Designing a minibinder for a Roadblock/LAMTOR2 domain-containing protein

The starting design is a 64-residue minibinder that lays its first strand and second helix against a Roadblock/LAMTOR2 domain-containing protein. All structures and binding effects here are computed, not measured.

Target: MEQAKGFEIEISQDILDELMRSLEQLESSTDLEGTAIVSKTGLRIASSETADVTTDIYSASPATLISLGEKISHGLEQGELKDIVISGNRGYTIIVVGDADNDFMLFTNCKKGYKLGYYFHKIRKAFKEMEAVLKKIETKDIKY

Starting design: NRIKIRRFPDGSATIYVYLRDPDTGEERVYPVPSSMPPEEVEEVLKHFDPDIRRLVLQVIPSVQ

The two are predicted to dock like this:
């Protein structure tokens, strides 16, 4: 059952430009691709040029995975969800989630050029630096 | 310049692009509903610089 409420994001162009640069720097530093910043409600607010913006893989799918992951982590008493990894035969998808005060997640994928720990190190470092910028984004619930 | 993205309970969204005229300081708003036909989106994009165009083009398909 869907709740009758909306959501609003307000972002200055300076913050948008900074997020875009951070995603490009992350992708240029290793074989990551298709990086995107997505709200927990499924709104993609920034993505690299390698992300296919016509698909929900970079928006609604990550949000659905995080919602299910949070349910599982709480149900098993594992605490707040920190990340999800999808390990395919030829690649990783890695989603890193901010804390409860952060409405955004970082979505990435790669073709397994390195071990998973290497990717986690790169991604967590980049996301930690982005979190300061992301917390400047004004968000609010809108009741209809 | 600033951008506001508003999501409605039915899952649709509207992007509000606020462009500030550097000479007068006046701010104009360009609303881009997620339902806007592609030809109209192309016309509205002509008012935006490349970074804002990219944001608009990546937000519209992400709306569920």
């Amino acid at each position: 059952m869907e709740q009758a409420k909306g959501f609003e994001i307000e972002i200055s162009q300076d913050i948008l430009d900074e997020l875009m640069r951070s995603l490009e720097q992350l992708e240029s530093s290793t074989d990551l691709e298709g990086t995107a910043i997505v709200s927990k409600t499924g709104l993609r607010i920034a993505s690299s040029e390698t992300a296919d913006v016509t698909t929900d893989i970079y928006s609604a799918s990550p949000a659905t995975l995080i919602s299910l992951g949070e349910k599982i982590s709480h149900g098993l008493e594992q605490g707040e969800l920190k990340d999800i990894v999808i390990s395919g035969n030829r690649g990783y998808t890695i989603i890193v989630v901010g804390d409860a005060d952060n409405d955004f997640m970082l979505f990435t994928n790669c073709k397994k050029g390195y071990k998973l720990g290497y990717y986690f190190h790169k991604i967590r470092k980049a996301f930690k630096e982005m979190e300061a910028v992301l917390k400047k984004i004004e968000t609010k619930d809108i009741k209809y | 310049n600033r951008i506001k993205i508003r999501r409605f309970p039915d899952g649709s969204a509207t992007i509000y692009v606020y462009l500030r005229d550097p000479d007068t300081g006046e701010e104009r708003v360009y609303p881009v509903p997620s339902s806007m036909p592609p030809e109209e989106v192309e016309e509205v994009l002509k008012h935006f610089d490349p970074d804002i165009r990219r944001l608009v083009l990546q937000v519209i398909p992400s709306v569920q």

The binder's strand pairs with a target strand through backbone hydrogen bonds from I3, I5 and R7 to target I11, I9 and F7. Its helix rests against a target helix bearing Q13, L16, D17 and M20, and against target residues R44 to E49.

Candidate 1. Problem: Consider I3A/V63E. Does it raise, lower or preserve predicted binding? Solution: It lowers it sharply. A3 keeps the backbone bond to target I11, while helix position 63 loses a faint contact with target L43. Binder R54 and Q58 also shed contacts. A smaller hydrophobic side chain at position 3 may be costly, but neither mutation is tested alone.

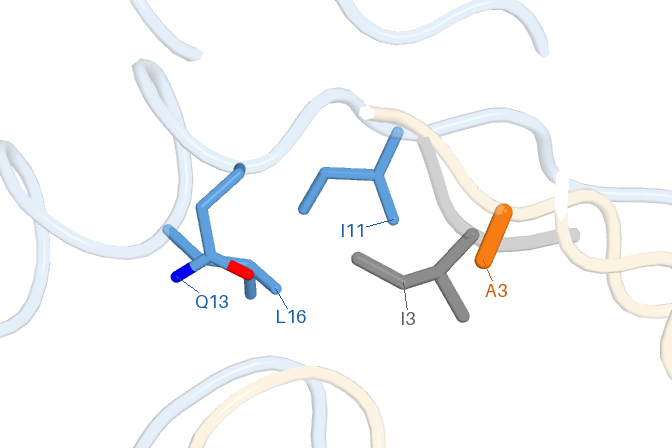
I3A beside target I11, Q13 and L16, with the old side chain gray, the new one orange and target residues blue. The close-ups each come from a single predicted structure, whose polar contacts are dashed; the text counts only contacts that most of the models share.

Candidate 2. Problem: Should K4Y/F8Y make the binder stick better? Solution: No, predicted binding is much worse. On the strand, Y8 rests against target Y144 as F8 does, but Y4 replaces a salt bridge to target E8 with a hydrogen bond. Losing that charge pair is a plausible cause.

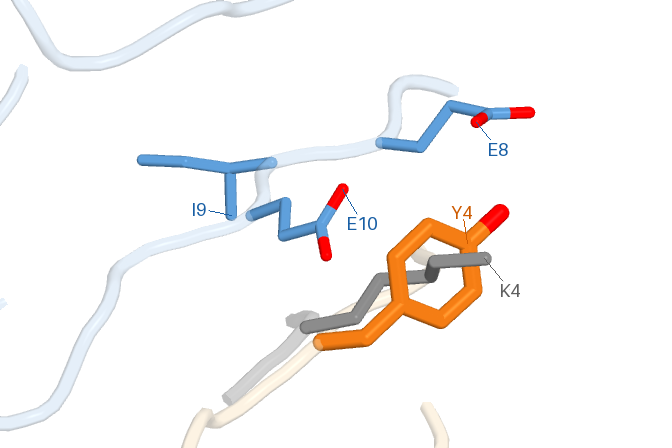
K4Y beside target E8, I9 and E10.

Candidate 3. Problem: True or false: N1G/D49Y is predicted to favor binding over the starting design. Solution: False; it is strongly disfavored. Both original loop residues hydrogen-bond to target Q13. The mutant cannot be placed reliably on the target, so the fate of those bonds is unknown.

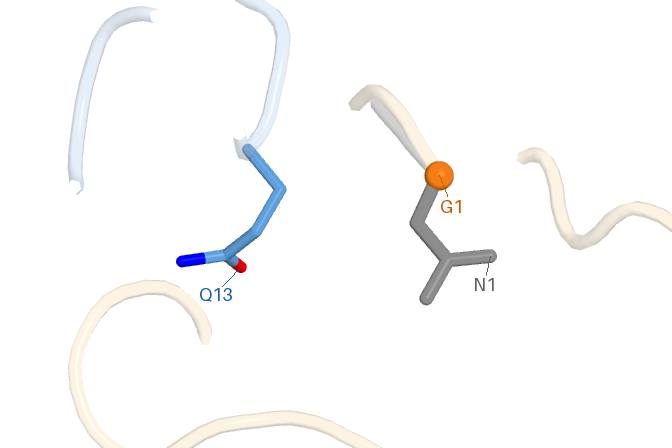
N1G beside target Q13.

Candidate 4. Problem: Is F8Y/D51N predicted to improve on the starting design? Solution: Yes, and it becomes the best design so far. On the helix, D51 sits near target D17, another negative charge. Neutral N51 hydrogen-bonds to it instead and leans on target M20. Y8 simply keeps the contact with target Y144, so relief of repulsion is the likelier explanation.

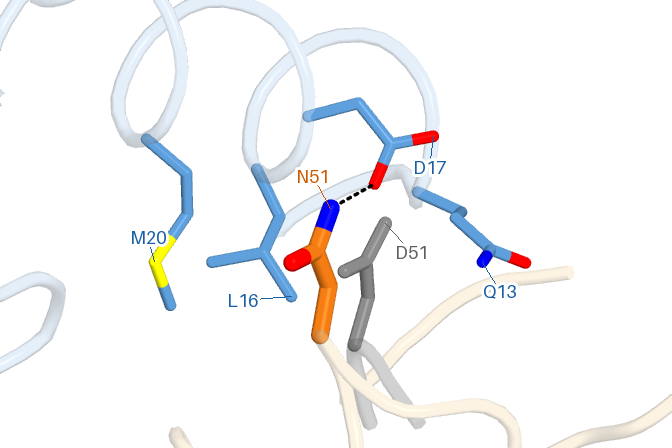
D51N beside target Q13, L16, D17 and M20.

Candidate 5. Problem: Consider adding Q58G. Does predicted binding rise, fall or hold? Solution: It rises, and the mutation is kept. Helix residue Q58 hydrogen-bonds to target R44, I45 and S47, whereas glycine only grazes target R44. Binder L55 gains packing against target I45, perhaps because the helix can settle differently. The contacts alone do not explain why that trade pays.

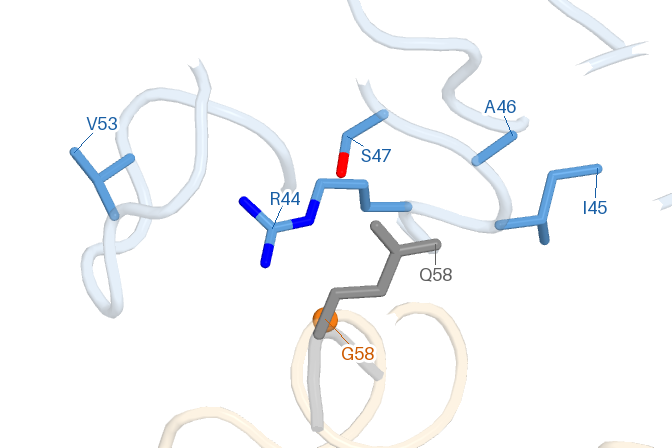
Q58G beside target R44, I45, A46, S47 and V53.

Candidate 6. Problem: Would you expect I3M/L55E to make the binder stick better? Solution: No, modelled binding is far worse. I3 lies against target I11, and L55 against target L16 and I45. No dependable bound arrangement emerges for the mutant, but a charged glutamate probably suits that hydrophobic patch poorly.

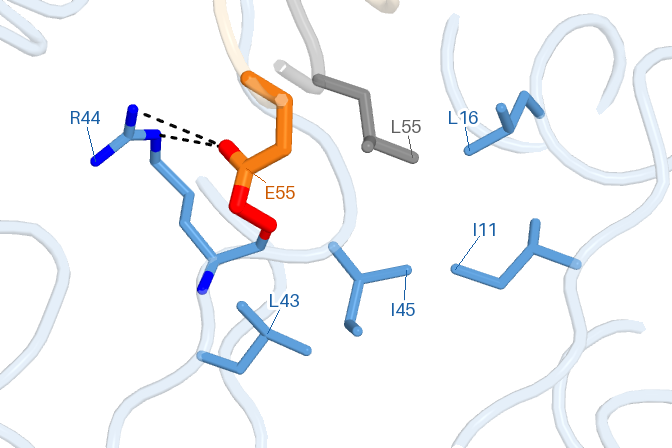
L55E beside target I11, L16, L43, R44 and I45.

Candidate 7. Problem: True or false: relative to the best design so far, I3V/G58D should favor binding. Solution: False; predicted binding is about the same, and neither mutation is kept. D58 adds a salt bridge to target R44 and hydrogen bonds to target S47. Meanwhile, position 3 loses packing against target I11, and R54 against target M20 and E49. The gains and losses may cancel.

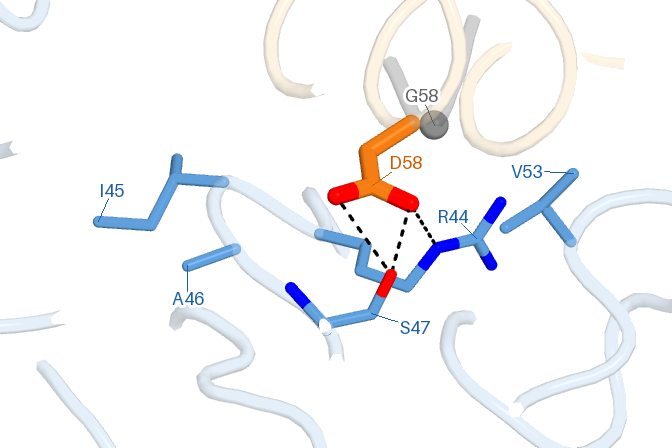
G58D beside target R44, I45, A46, S47 and V53.

Candidate 8. Problem: Is R2Y/I52R a predicted improvement on the best design so far? Solution: No, a large step backward. The mutations remove the strand arginine that pairs with target E10 and put a long, charged side chain where the helix meets target Q13. The modelled complex is too uncertain to show which matters.

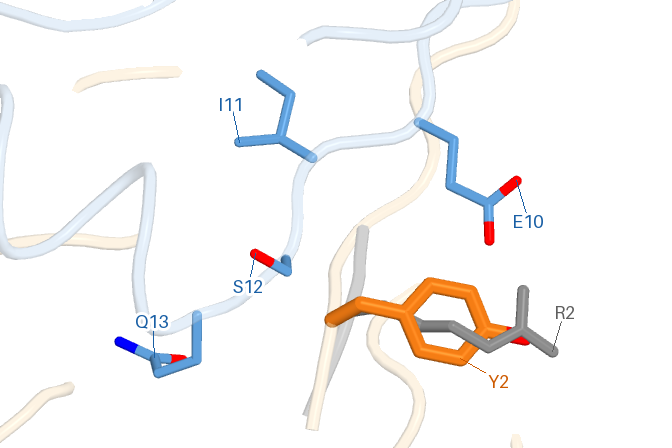
R2Y beside target E10, I11, S12 and Q13.

Candidate 9. Problem: Consider D49Y/N51F. Does it raise, lower or preserve predicted binding? Solution: It lowers it greatly. The rings lie against target Q13, L16 and M20, but these positions no longer hydrogen-bond to target Q13 and D17. Binder I52, R54 and L55 also lose packing against the target helix, suggesting that the rings crowd out their neighbors.

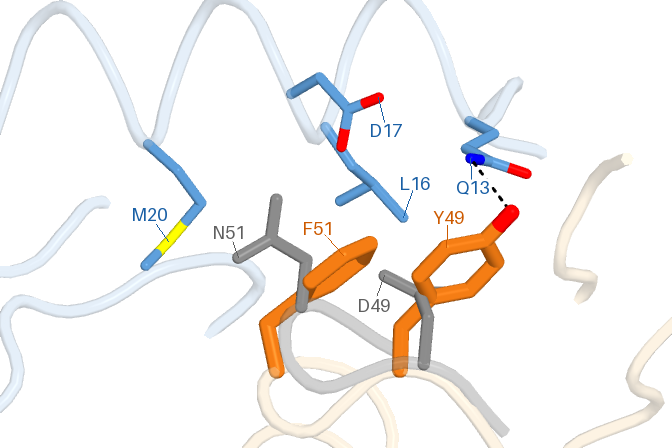
D49Y/N51F beside target Q13, L16, D17 and M20.

Candidate 10. Problem: Should R7L/P61A help the binder hold on? Solution: Yes, predicted binding improves, and both mutations carry forward. L7 retains arginine's backbone bond to target F7 and its packing against target F7 and L43. A61 makes only glancing contacts, but nearby V59 and S62 gain hydrogen bonds to the backbone of target R44 and G42. Removing proline may let the helix end fit better.

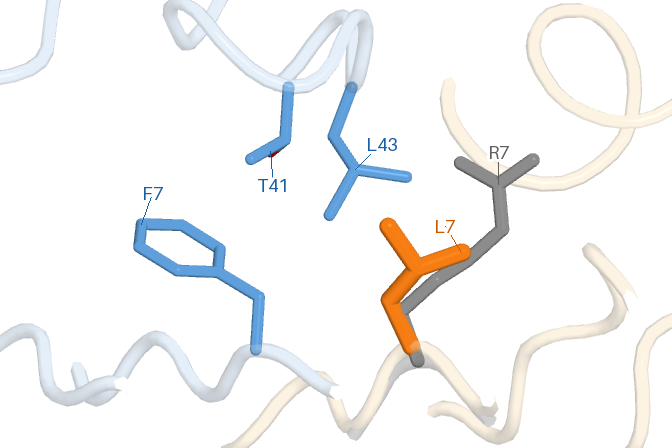
R7L beside target F7, T41 and L43.

Candidate 11. Problem: True or false: L7Q/Y8F is expected to favor binding over the best design so far. Solution: False; the prediction hardly moves, so L7 and Y8 stay. Q7 keeps leucine's contacts and adds a hydrogen bond to target T41. F8 still meets target Y144, suggesting that the binder's tyrosine hydroxyl is dispensable.

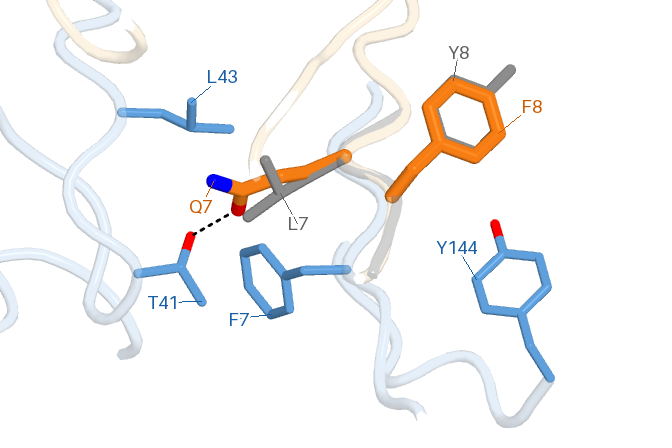
L7Q/Y8F beside target F7, T41, L43 and Y144.

Candidate 12. Problem: Is L7R/Y8F predicted to be an improvement? Solution: No, it is roughly equal and is not kept. The restored starting residues maintain the backbone bond to target F7 and packing against target L43 and Y144. Since reverting both costs little, D51N and P61A probably account for the gains in candidates 4 and 10.

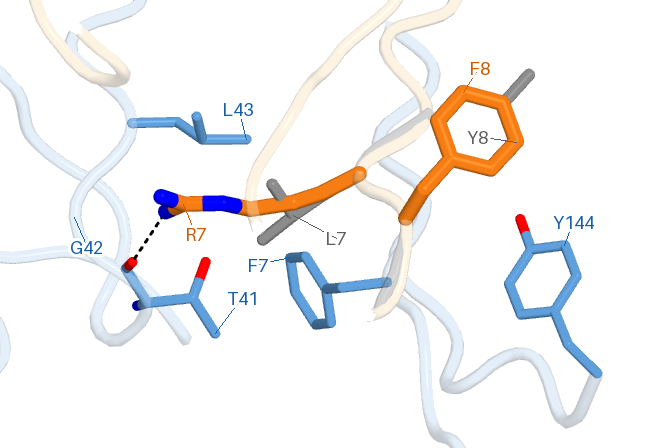
L7R/Y8F beside target F7, T41, G42, L43 and Y144.

Candidate 13. Problem: Consider I3M/I5V. Does predicted binding rise, fall or hold? Solution: It holds, leaving the best design so far unchanged. Both strand residues keep their backbone bonds. M3 also reaches target L16, while position 5 shifts its packing from target I9 to L43. This tolerance points to L55E as the likelier trouble in candidate 6.

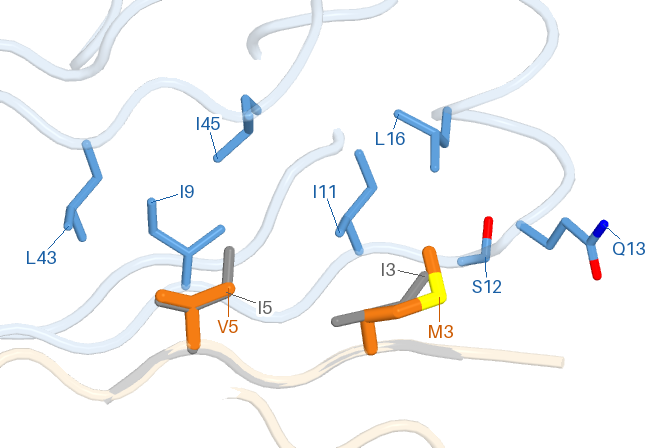
I3M/I5V beside target I9, I11, L16 and L43.

Candidate 14. Problem: Would you expect R2Y/R54S to make the binder stick better? Solution: No, predicted binding stays roughly level, and the arginines remain. Y2 lies against target E10 without the salt bridge, and S54 gives up most of arginine's contact with target M20, S47 and E49. Neither arginine seems essential, which casts suspicion on I52R in candidate 8.

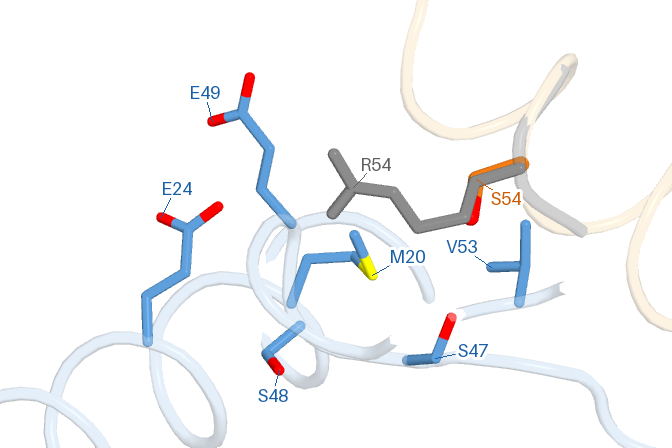
R54S beside target M20, E24, S47, S48, E49 and V53.

Candidate 15. Problem: True or false: D49T/V59A should favor binding over the best design so far. Solution: False; computed binding is essentially unaffected, and the pair is set aside. T49 preserves the hydrogen bond to target Q13. A59 loses the backbone bond to target R44, while binder R54 gains a salt bridge to target E49 that may compensate.

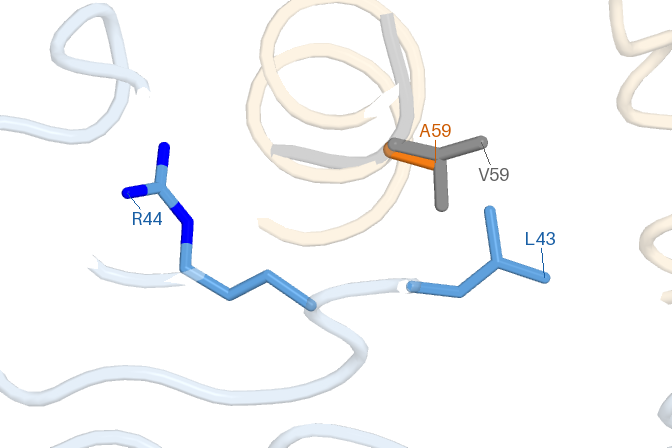
V59A beside target L43 and R44.

Candidate 16. Problem: Is V59D/S62W predicted to improve on the best design so far? Solution: No, it is a major step backward. D59 still hydrogen-bonds to target R44, though no longer backbone to backbone. W62 loses serine's bond to that residue and spreads onto target D56, S59 and A60. A charge beside hydrophobic target L43, the bulky ring, or both could be responsible.

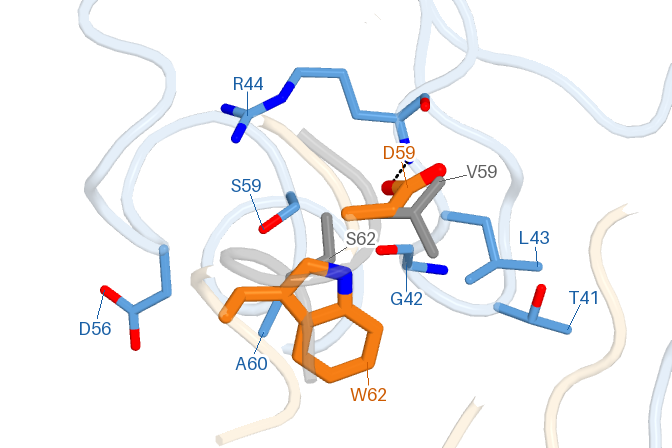
V59D/S62W beside target G42, L43, R44, D56, S59 and A60.

The best design overall is candidate 10, carrying R7L/F8Y/D51N/Q58G/P61A. It is predicted to bind far better than the start, with a confidently modelled interface.

Final design: NRIKIRLYPDGSATIYVYLRDPDTGEERVYPVPSSMPPEEVEEVLKHFDPNIRRLVLGVIASVQ

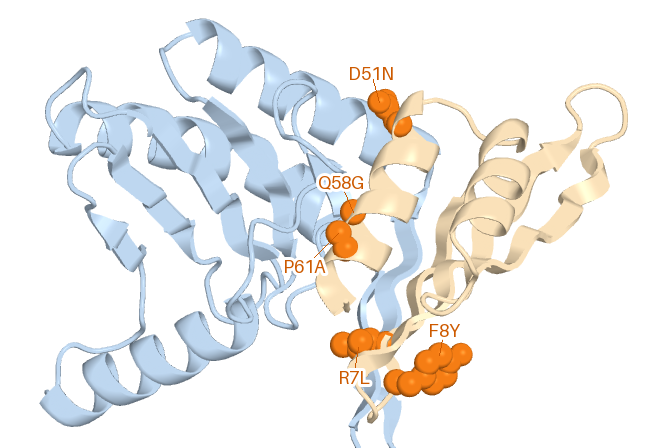
The final complex, with the target pale blue, the binder pale orange and side chains that differ from the start as orange spheres.

What does this target want? The predictions favor a binder strand paired through positions 3, 5 and 7. Medium or large hydrophobic side chains suit 3 and 5, position 7 accepts leucine, glutamine or arginine, and either phenylalanine or tyrosine at 8 can meet target Y144. Lysine at 4, facing target E8, appears worth keeping.

In and around the binder's helix, they favor a small polar residue at 49, a neutral hydrogen-bonding one at 51 opposite target D17, and hydrophobic residues at 52 and 55. Glycine beats glutamine at 58, alanine seems preferable to proline at 61, and serine fits at 62.

The warnings are less certain because they come from paired mutations. The predictions argue against alanine at 3, aromatic rings at 4, 49, 51 or 62, and new charges at 52, 55, 59 or 63.